# Side-chain swaps in a minibinder for a flavin reductase

The target is a flavin reductase family protein, or possibly one domain of it, from an unclassified Glaciimonas.

Target sequence: MHFSNMDALTQFERYAMDSTIFRQAMRQQVGAVAVIAAGADGGRTGMTATAVCSVSDTPPMVLVCVNKNASAHALIKSAGHFSVNFLSAQQEDIADCFSGGTGLKAEARFAFGTWSTLQTGAPVLADTLASLDCELINEHQYETHSIFIGRVRACSKGLEDEPLVYFRGKFTSLPEGVAL

Its site spans helices, strands and loops, mixing charged residues (R23, R27, D96, R109), aromatics (H145, Y166, F171) and a glycine-rich stretch following S99.

Starting binder, 71 residues: RPFPLTVSDPLDREDLLHVQRGVFRVHGLDLDDPADVDGLSPEQRAELEAEVREQMTERMQAFLFAPAFDD

Predicted starting complex, target first:
Amino acid sequence: MHFSNMDALTQFERYAMDSTIFRQAMRQQVGAVAVIAAGADGGRTGMTATAVCSVSDTPPMVLVCVNKNASAHALIKSAGHFSVNFLSAQQEDIADCFSGGTGLKAEARFAFGTWSTLQTGAPVLADTLASLDCELINEHQYETHSIFIGRVRACSKGLEDEPLVYFRGKFTSLPEGVAL
Amino acid sequence: RPFPLTVSDPLDREDLLHVQRGVFRVHGLDLDDPADVDGLSPEQRAELEAEVREQMTERMQAFLFAPAFDD
Repeated sequence: MHFSNMDALTQFERYAMDSTIFRQAMRQQVGAVAVIAAGADGGRTGMTATAVCSVSDTPPMVLVCVNKNASAHALIKSAGHFSVNFLSAQQEDIADCFSGGTGLKAEARFAFGTWSTLQTGAPVLADTLASLDCELINEHQYETHSIFIGRVRACSKGLEDEPLVYFRGKFTSLPEGVAL
Repeated sequence: RPFPLTVSDPLDREDLLHVQRGVFRVHGLDLDDPADVDGLSPEQRAELEAEVREQMTERMQAFLFAPAFDD
């Protein structure tokens, strides 16, 4: 009886976890691209994010993860609100602007897209797949980020379009839907 | 000395270049023009580097990452 080289080819490499290994793993997660926005006219800011999750449907609640050093972090806390704007594939320029691609900051970023308000006063982006207008309910701080819990007070009915997606370091889209 | 900042993760280098171009543009500068880069005062260079670090941090944090600048 002999053992093949299959064990050598399948040998598990042991990794010490560090930020490089973690980032490489997280790049394999497909993410729906959103913009998180807060504030009032003249004092608005926002950021592109993929760390959005539904929490409850009764009542409707979501969470977002926001870096403690981002300008959006302080503004969400002080304003007591935020919007979650799920981007269509046609809105990559907005995602790029709100993720540092244009050099614009804060209020200047809002020249990209058309914005209004619904119930909480948070800036709500037009022509998205959907936008959620959230009251800030709670914050849980973890190391570099906070988890903000929001109660959805209003939403926009969005376009039937393909989503903007982040995968392996790039914005992309899904192919047109496939019948199952 | 050439600007830009650099990052250790090669997958982030294209994003960093994109972010740097954006920061130069809002200051009326062109990263791809050696005259604009070579003409920076130490104070202008420090300002642009700080802005690039901020914008790159936001770009990576949009996706739950942090940049690994080569300092």

All structures and outcomes here are computed predictions, not laboratory measurements. Each round alters the reference, meaning the best design so far. Swaps are always in the binder.

## Round 1: V23F

Problem: Binder V23, in helix 1, grazes target G103. What does V23F do?

Solution: Predicted affinity is much lower, so the reference stands. F23 still only grazes G103, while binder Q55 loses contact with target G100 and its hydrogen bond to the G103 backbone. The ring may disturb neighbouring contacts.

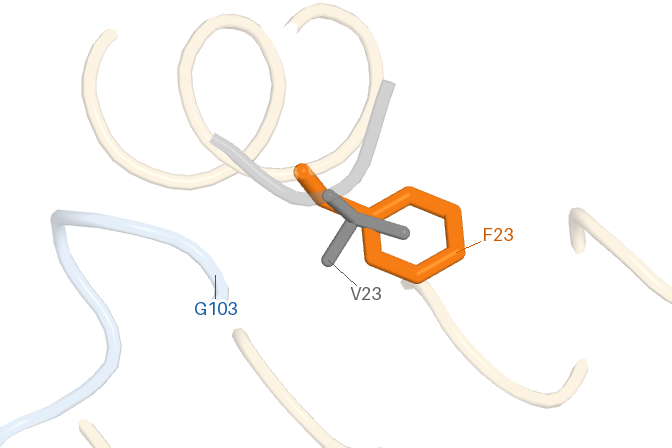
V23F beside target G103, with the old side chain gray, the new one orange and target residues blue. Each close-up shows one of several predicted models, with close polar atoms joined by dashes; a bond that most other predictions lack is treated as absent in the text.

## Round 2: L11E and A62L

Problem: Binder L11, in helix 1, rests against target R27. A62, in helix 3, touches target T48 and hydrogen-bonds to T50 through its backbone. How do L11E and A62L fare?

Solution: The pair outperforms in silico and becomes the reference. E11 still touches R27, while L62 additionally reaches target S99, Y166 and F171. Leucine plausibly fills a partly aromatic hollow, though either swap could contribute.

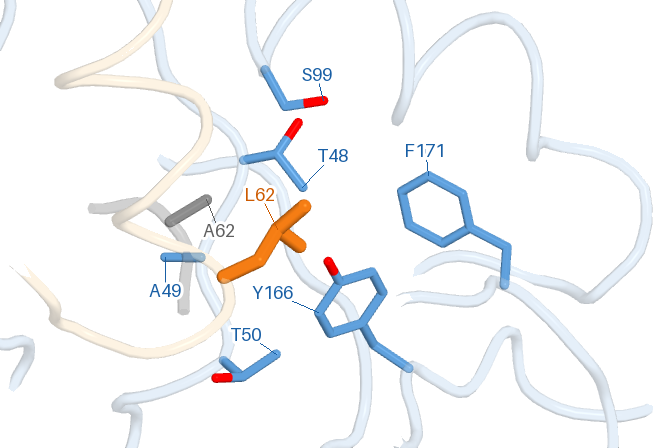
A62L among target T48, T50, S99, Y166 and F171.

## Round 3: D9V and L62H

Problem: Binder loop residue D9 forms salt bridges with target R23 and R27, and L62 occupies the hollow. What follows from D9V with L62H?

Solution: Predicted affinity falls sharply, and both are dropped. V9 merely brushes R23. H62 hydrogen-bonds to target Y166 but loses its packing against T48, S99 and F171. Lost charge pairing, poorer packing or both could be responsible.

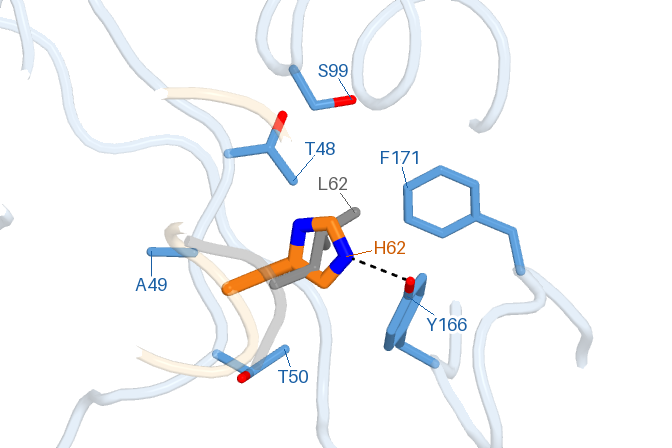
L62H near target T48, A49, Y166 and F171.

## Round 4: A68D

Problem: Binder A68, in the tail loop, makes no lasting target contact. Does A68D matter?

Solution: Predicted affinity is essentially unchanged, and alanine stays. D68 only skims target R23, probably too loosely for the opposite charges to help.

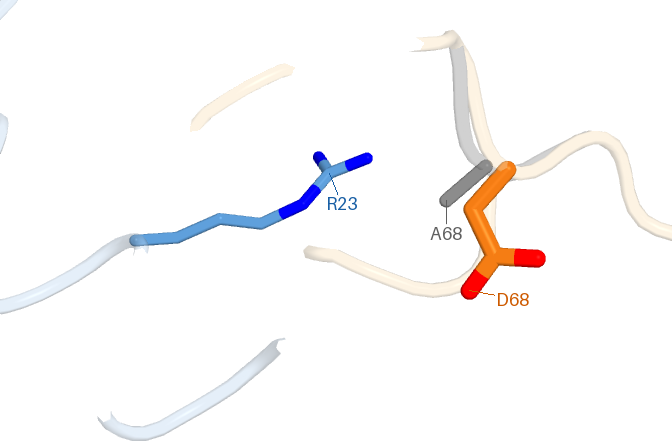
A68D near target R23.

## Round 5: R59E

Problem: Binder R59, in helix 3, forms a salt bridge with target D96 and both hydrogen-bonds to and leans on S99. What does R59E bring?

Solution: It underperforms badly in silico and is discarded. E59 still hydrogen-bonds to S99, but the salt bridge disappears. Placing a negative charge near D96 probably adds repulsion to that loss.

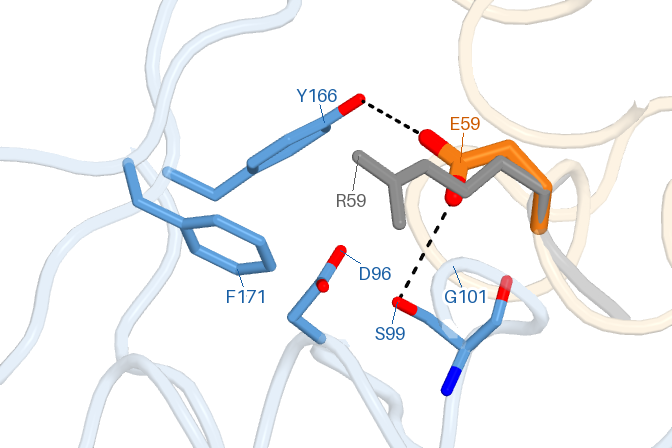
R59E with target D96 and S99.

## Round 6: E11Q

Problem: Binder E11 lies against target R27. How does E11Q compare?

Solution: The designs are about level in silico, so E11 remains. Q11 keeps the contact, suggesting that a negative charge is unnecessary here.

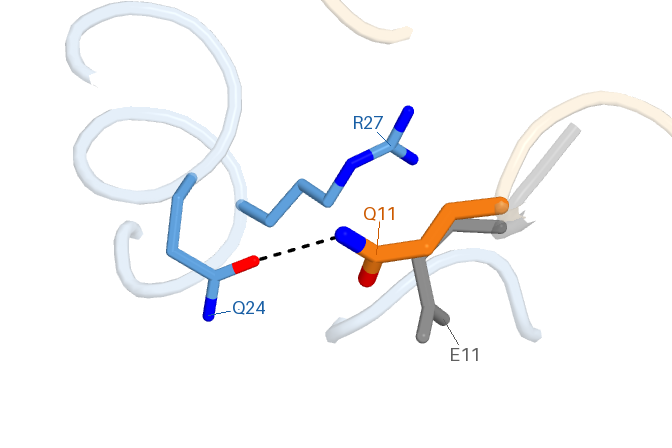
E11Q beside target Q24 and R27.

## Round 7: F63P and L64A

Problem: Binder F63, ending helix 3, contacts target R27, Y166, R168 and G169. L64, in the following loop, touches target A51, C65 and H145. What happens with F63P and L64A?

Solution: Predicted affinity is lower, and neither is kept. P63 retains only Y166, while A64 exchanges its packing for a backbone hydrogen bond to H145. Both side chains cover less surface, so either may account for the decline.

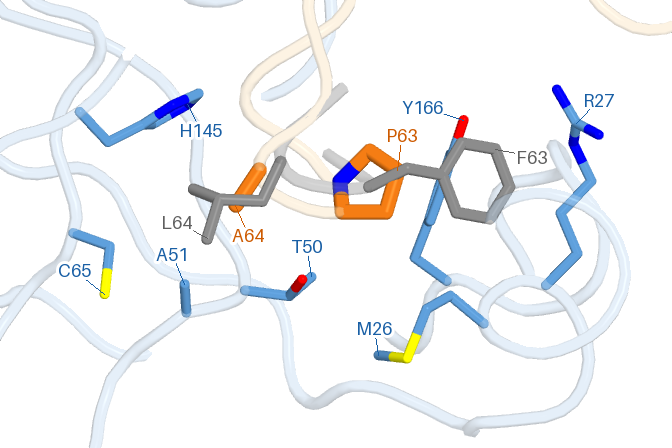
F63P and L64A with target R27, A51, C65, H145 and Y166.

## Round 8: D15G and L62W

Problem: Binder D15, in helix 1, hydrogen-bonds to target Y166, which L62 also touches. How do D15G and L62W perform?

Solution: The pair underperforms in silico, leaving the reference in place. G15 has no lasting contact. W62 keeps leucine's partners and also presses on target T50, but binder R59 loses a hydrogen bond to target S99. Tryptophan may crowd the hollow, or glycine may loosen the helix and cost a useful bond.

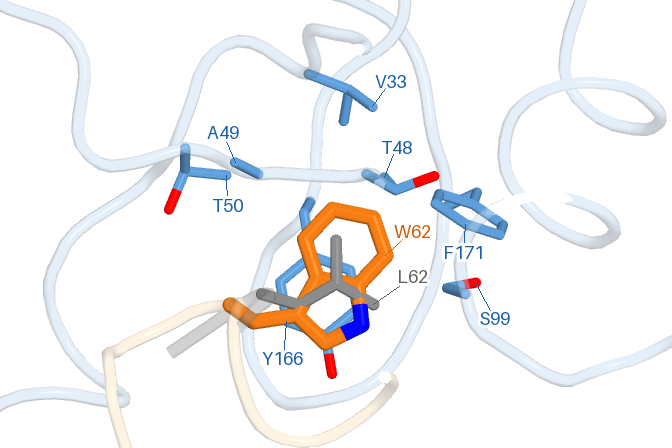
L62W among target T48, T50, S99, Y166 and F171.

## Round 9: F65M

Problem: Binder loop residue F65 sits against target R23, M26 and R27. What is the effect of F65M?

Solution: Predicted affinity hardly moves, and F65 is retained. M65 trades R27 for target F22 while holding R23 and M26. A flexible hydrophobic chain apparently serves as well as the ring.

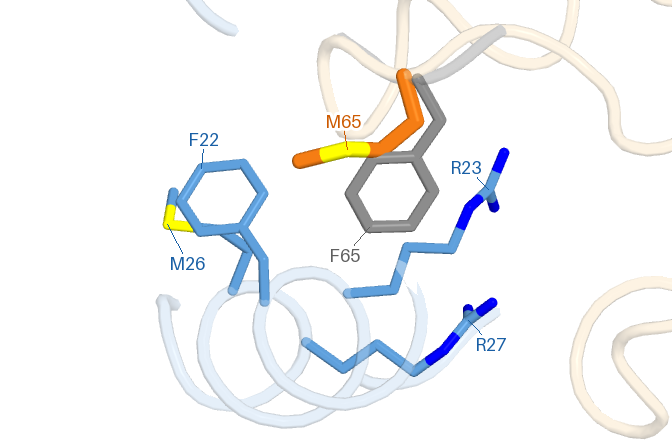
F65M with target F22, R23, M26 and R27.

## Round 10: E58D

Problem: Binder E58, in helix 3, touches target A70, hydrogen-bonds to S71 and forms a salt bridge with R109. What does E58D change?

Solution: Predicted affinity is higher, and D58 joins the reference. It preserves those polar bonds and nestles against target S71 and S99. Binder T57 now touches target A70, although binder Q61 sheds some contacts. The shorter acid may allow a closer fit.

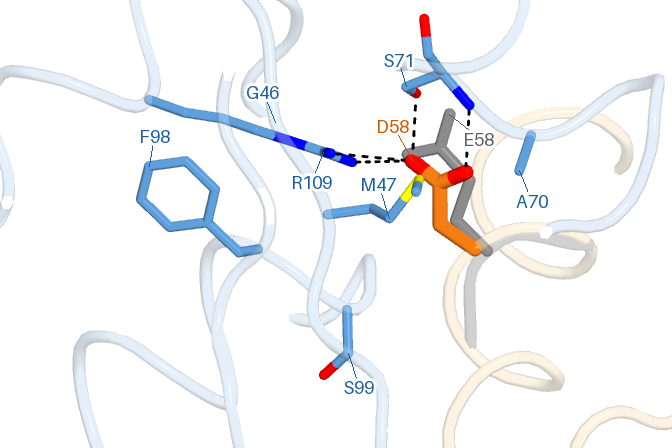
E58D among target A70, S71, S99 and R109.

## Round 11: R1M

Problem: Binder R1, at the N-terminus, has no persistent target partner. How does R1M fare?

Solution: The result is a near tie in silico, so R1 stays. M1 finds no partner either, consistent with a position outside the interface.

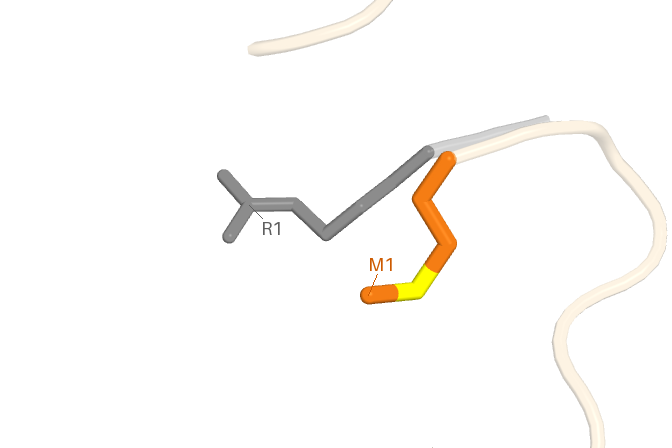
R1M, with no target residue close enough to draw.

## Round 12: Q55F and D58N

Problem: Binder Q55, in helix 3, touches target G100 and G103 and hydrogen-bonds to R109 and the G103 and L104 backbone. D58 bonds to target S71 and R109. What comes of Q55F with D58N?

Solution: Predicted affinity is far lower, and the reference holds. F55 lies along the target's glycine-rich loop but cannot make glutamine's hydrogen bonds. N58 keeps only its S99 contact. Dismantling this polar network probably explains the drop, though the swaps' shares are unknown.

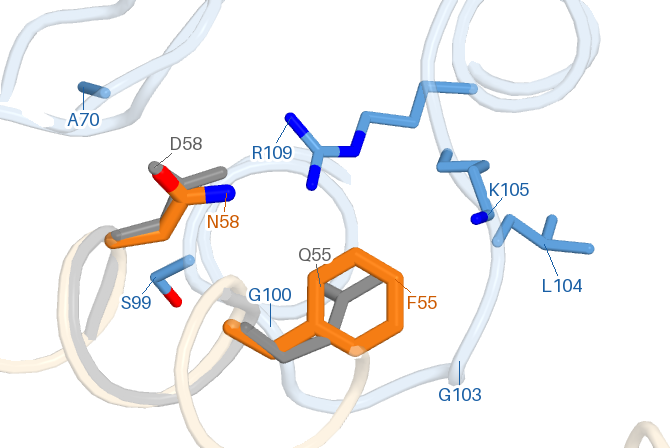
Q55F and D58N with target S99, G100, G103, L104, K105 and R109.

## Round 13: L64N

Problem: Binder L64 makes packing contacts with target A51, C65 and H145. How does L64N compare?

Solution: It outperforms in silico and is carried forward. N64 still touches A51 and hydrogen-bonds to H145 through both backbone and side chain. A small amide seems to suit this histidine better than leucine does.

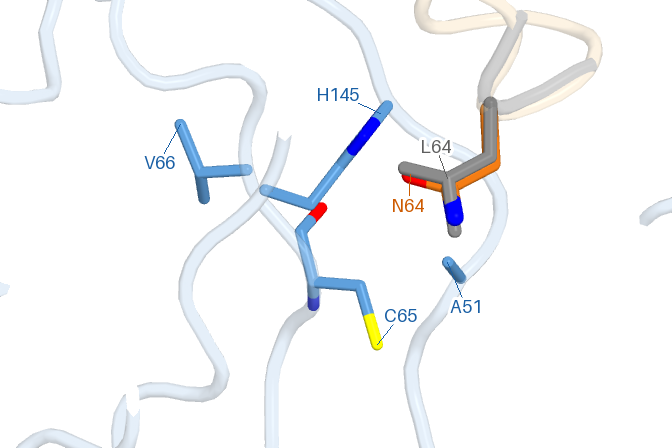
L64N with target A51, C65 and H145.

## Round 14: V19W and L62N

Problem: Binder V19, in helix 1, lightly brushes target S99 and G100, while L62 fills its hollow. What do V19W and L62N produce?

Solution: The pair underperforms by a wide margin in silico and is set aside. W19 contacts S99 and G100 and hydrogen-bonds to their backbone, but N62 only skirts target M47, A49 and T50. Binder D15 also loses its bond to target Y166. An emptied hollow, a pose shifted by tryptophan, or both could be the cause.

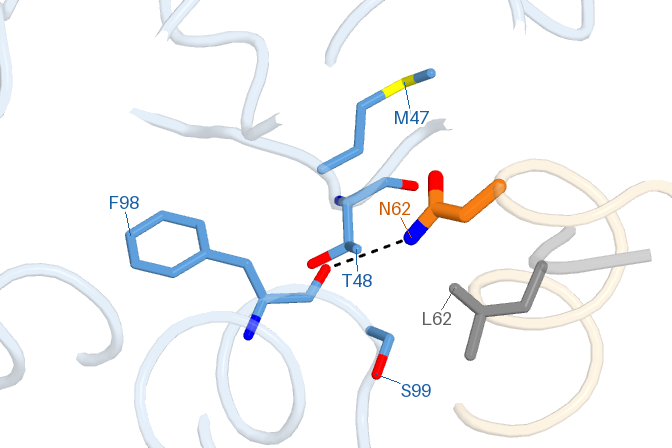
L62N near target M47, T48, F98 and S99, with the old binder laid onto the new pose.

## Round 15: R25L

Problem: Binder R25, in helix 1, has only glancing contact with target G101. What does R25L do?

Solution: Predicted affinity is much the same, and R25 remains. L25 has no lasting contact, so the original touch probably contributes little.

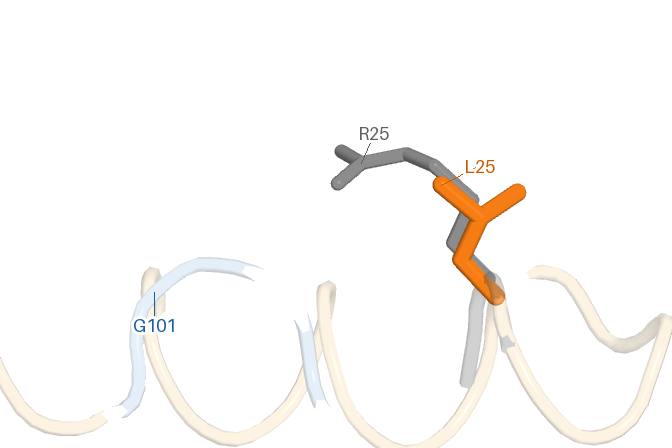
R25L near target G101.

## Round 16: A66G

Problem: Binder loop residue A66 touches target T144 and hydrogen-bonds to R23 through its backbone. What follows from A66G?

Solution: Little changes in silico, and alanine is kept. G66 loses T144 but preserves the backbone bond, suggesting that the methyl group is dispensable.

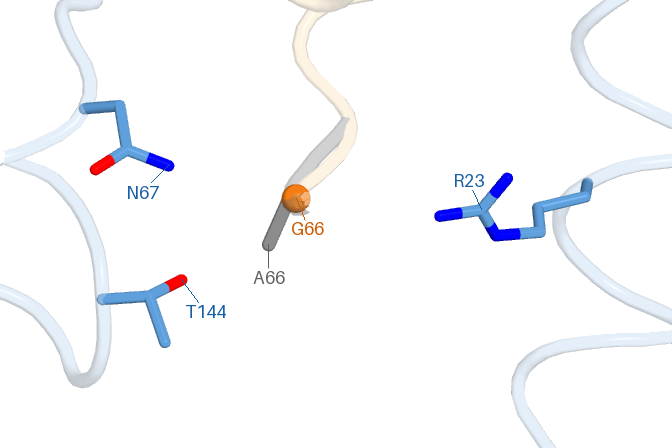
A66G with target R23 and T144.

## Round 17: L62R

Problem: Binder L62 contacts target T48, S99, Y166 and F171, with a backbone bond to T50. How does L62R perform?

Solution: Predicted affinity is lower, so leucine stays. R62 keeps most of those contacts and hydrogen-bonds to Y166, but loses T48, and binder D15 loses its own bond to Y166. This lone swap suggests that the hollow prefers a compact hydrophobic side chain to a long charged one.

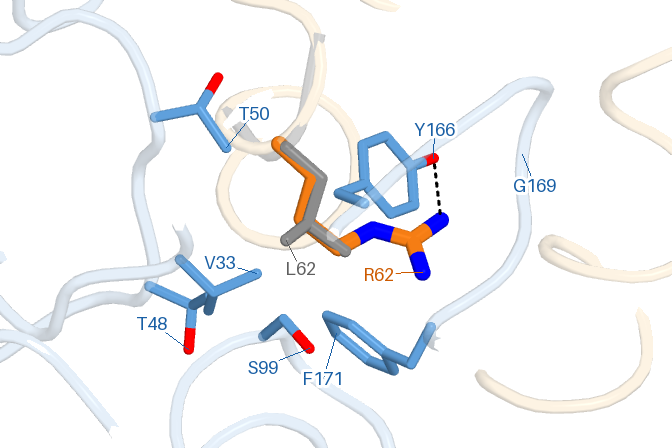
L62R among target T48, T50, S99, Y166 and F171.

## What this target wants

The best design comes from round 13 and carries L11E, E58D, A62L and L64N. It far outperforms the start in silico, with a confidently predicted interface.

Final sequence: RPFPLTVSDPEDREDLLHVQRGVFRVHGLDLDDPADVDGLSPEQRAELEAEVREQMTDRMQLFNFAPAFDD

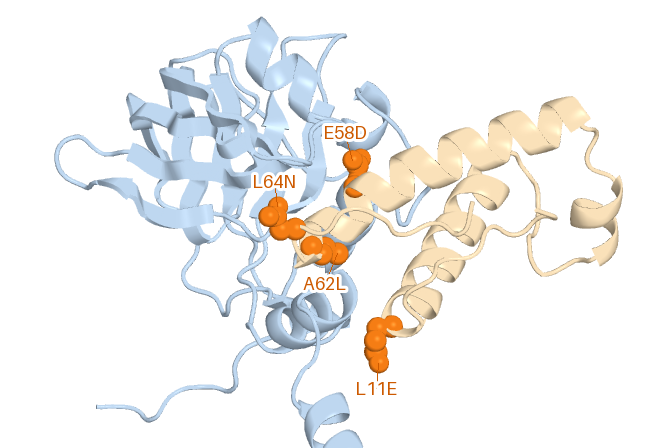
The final complex, target pale blue and binder pale orange, with side chains that differ from the start as orange spheres.

The predictions favor an interface carried by binder helix 3 and the loop after it. They favor a short acid at 58 for target S71 and R109, arginine at 59 for target D96, and a small amide at 64 for target H145. Leucine at 62 suits the hollow by target Y166 and F171, and a sizeable hydrophobic residue at 65 covers target M26.

Binder Q55, F63, D9 and D15 also look worth keeping, although each was changed only alongside another swap. Binder positions 1, 11, 25, 66 and 68 tolerate the replacements tried.

The predictions argue against an acid at binder position 59, a bulky ring at 23 and arginine at 62. Histidine, asparagine and tryptophan at 62 are also suspect, on the weaker evidence of paired swaps.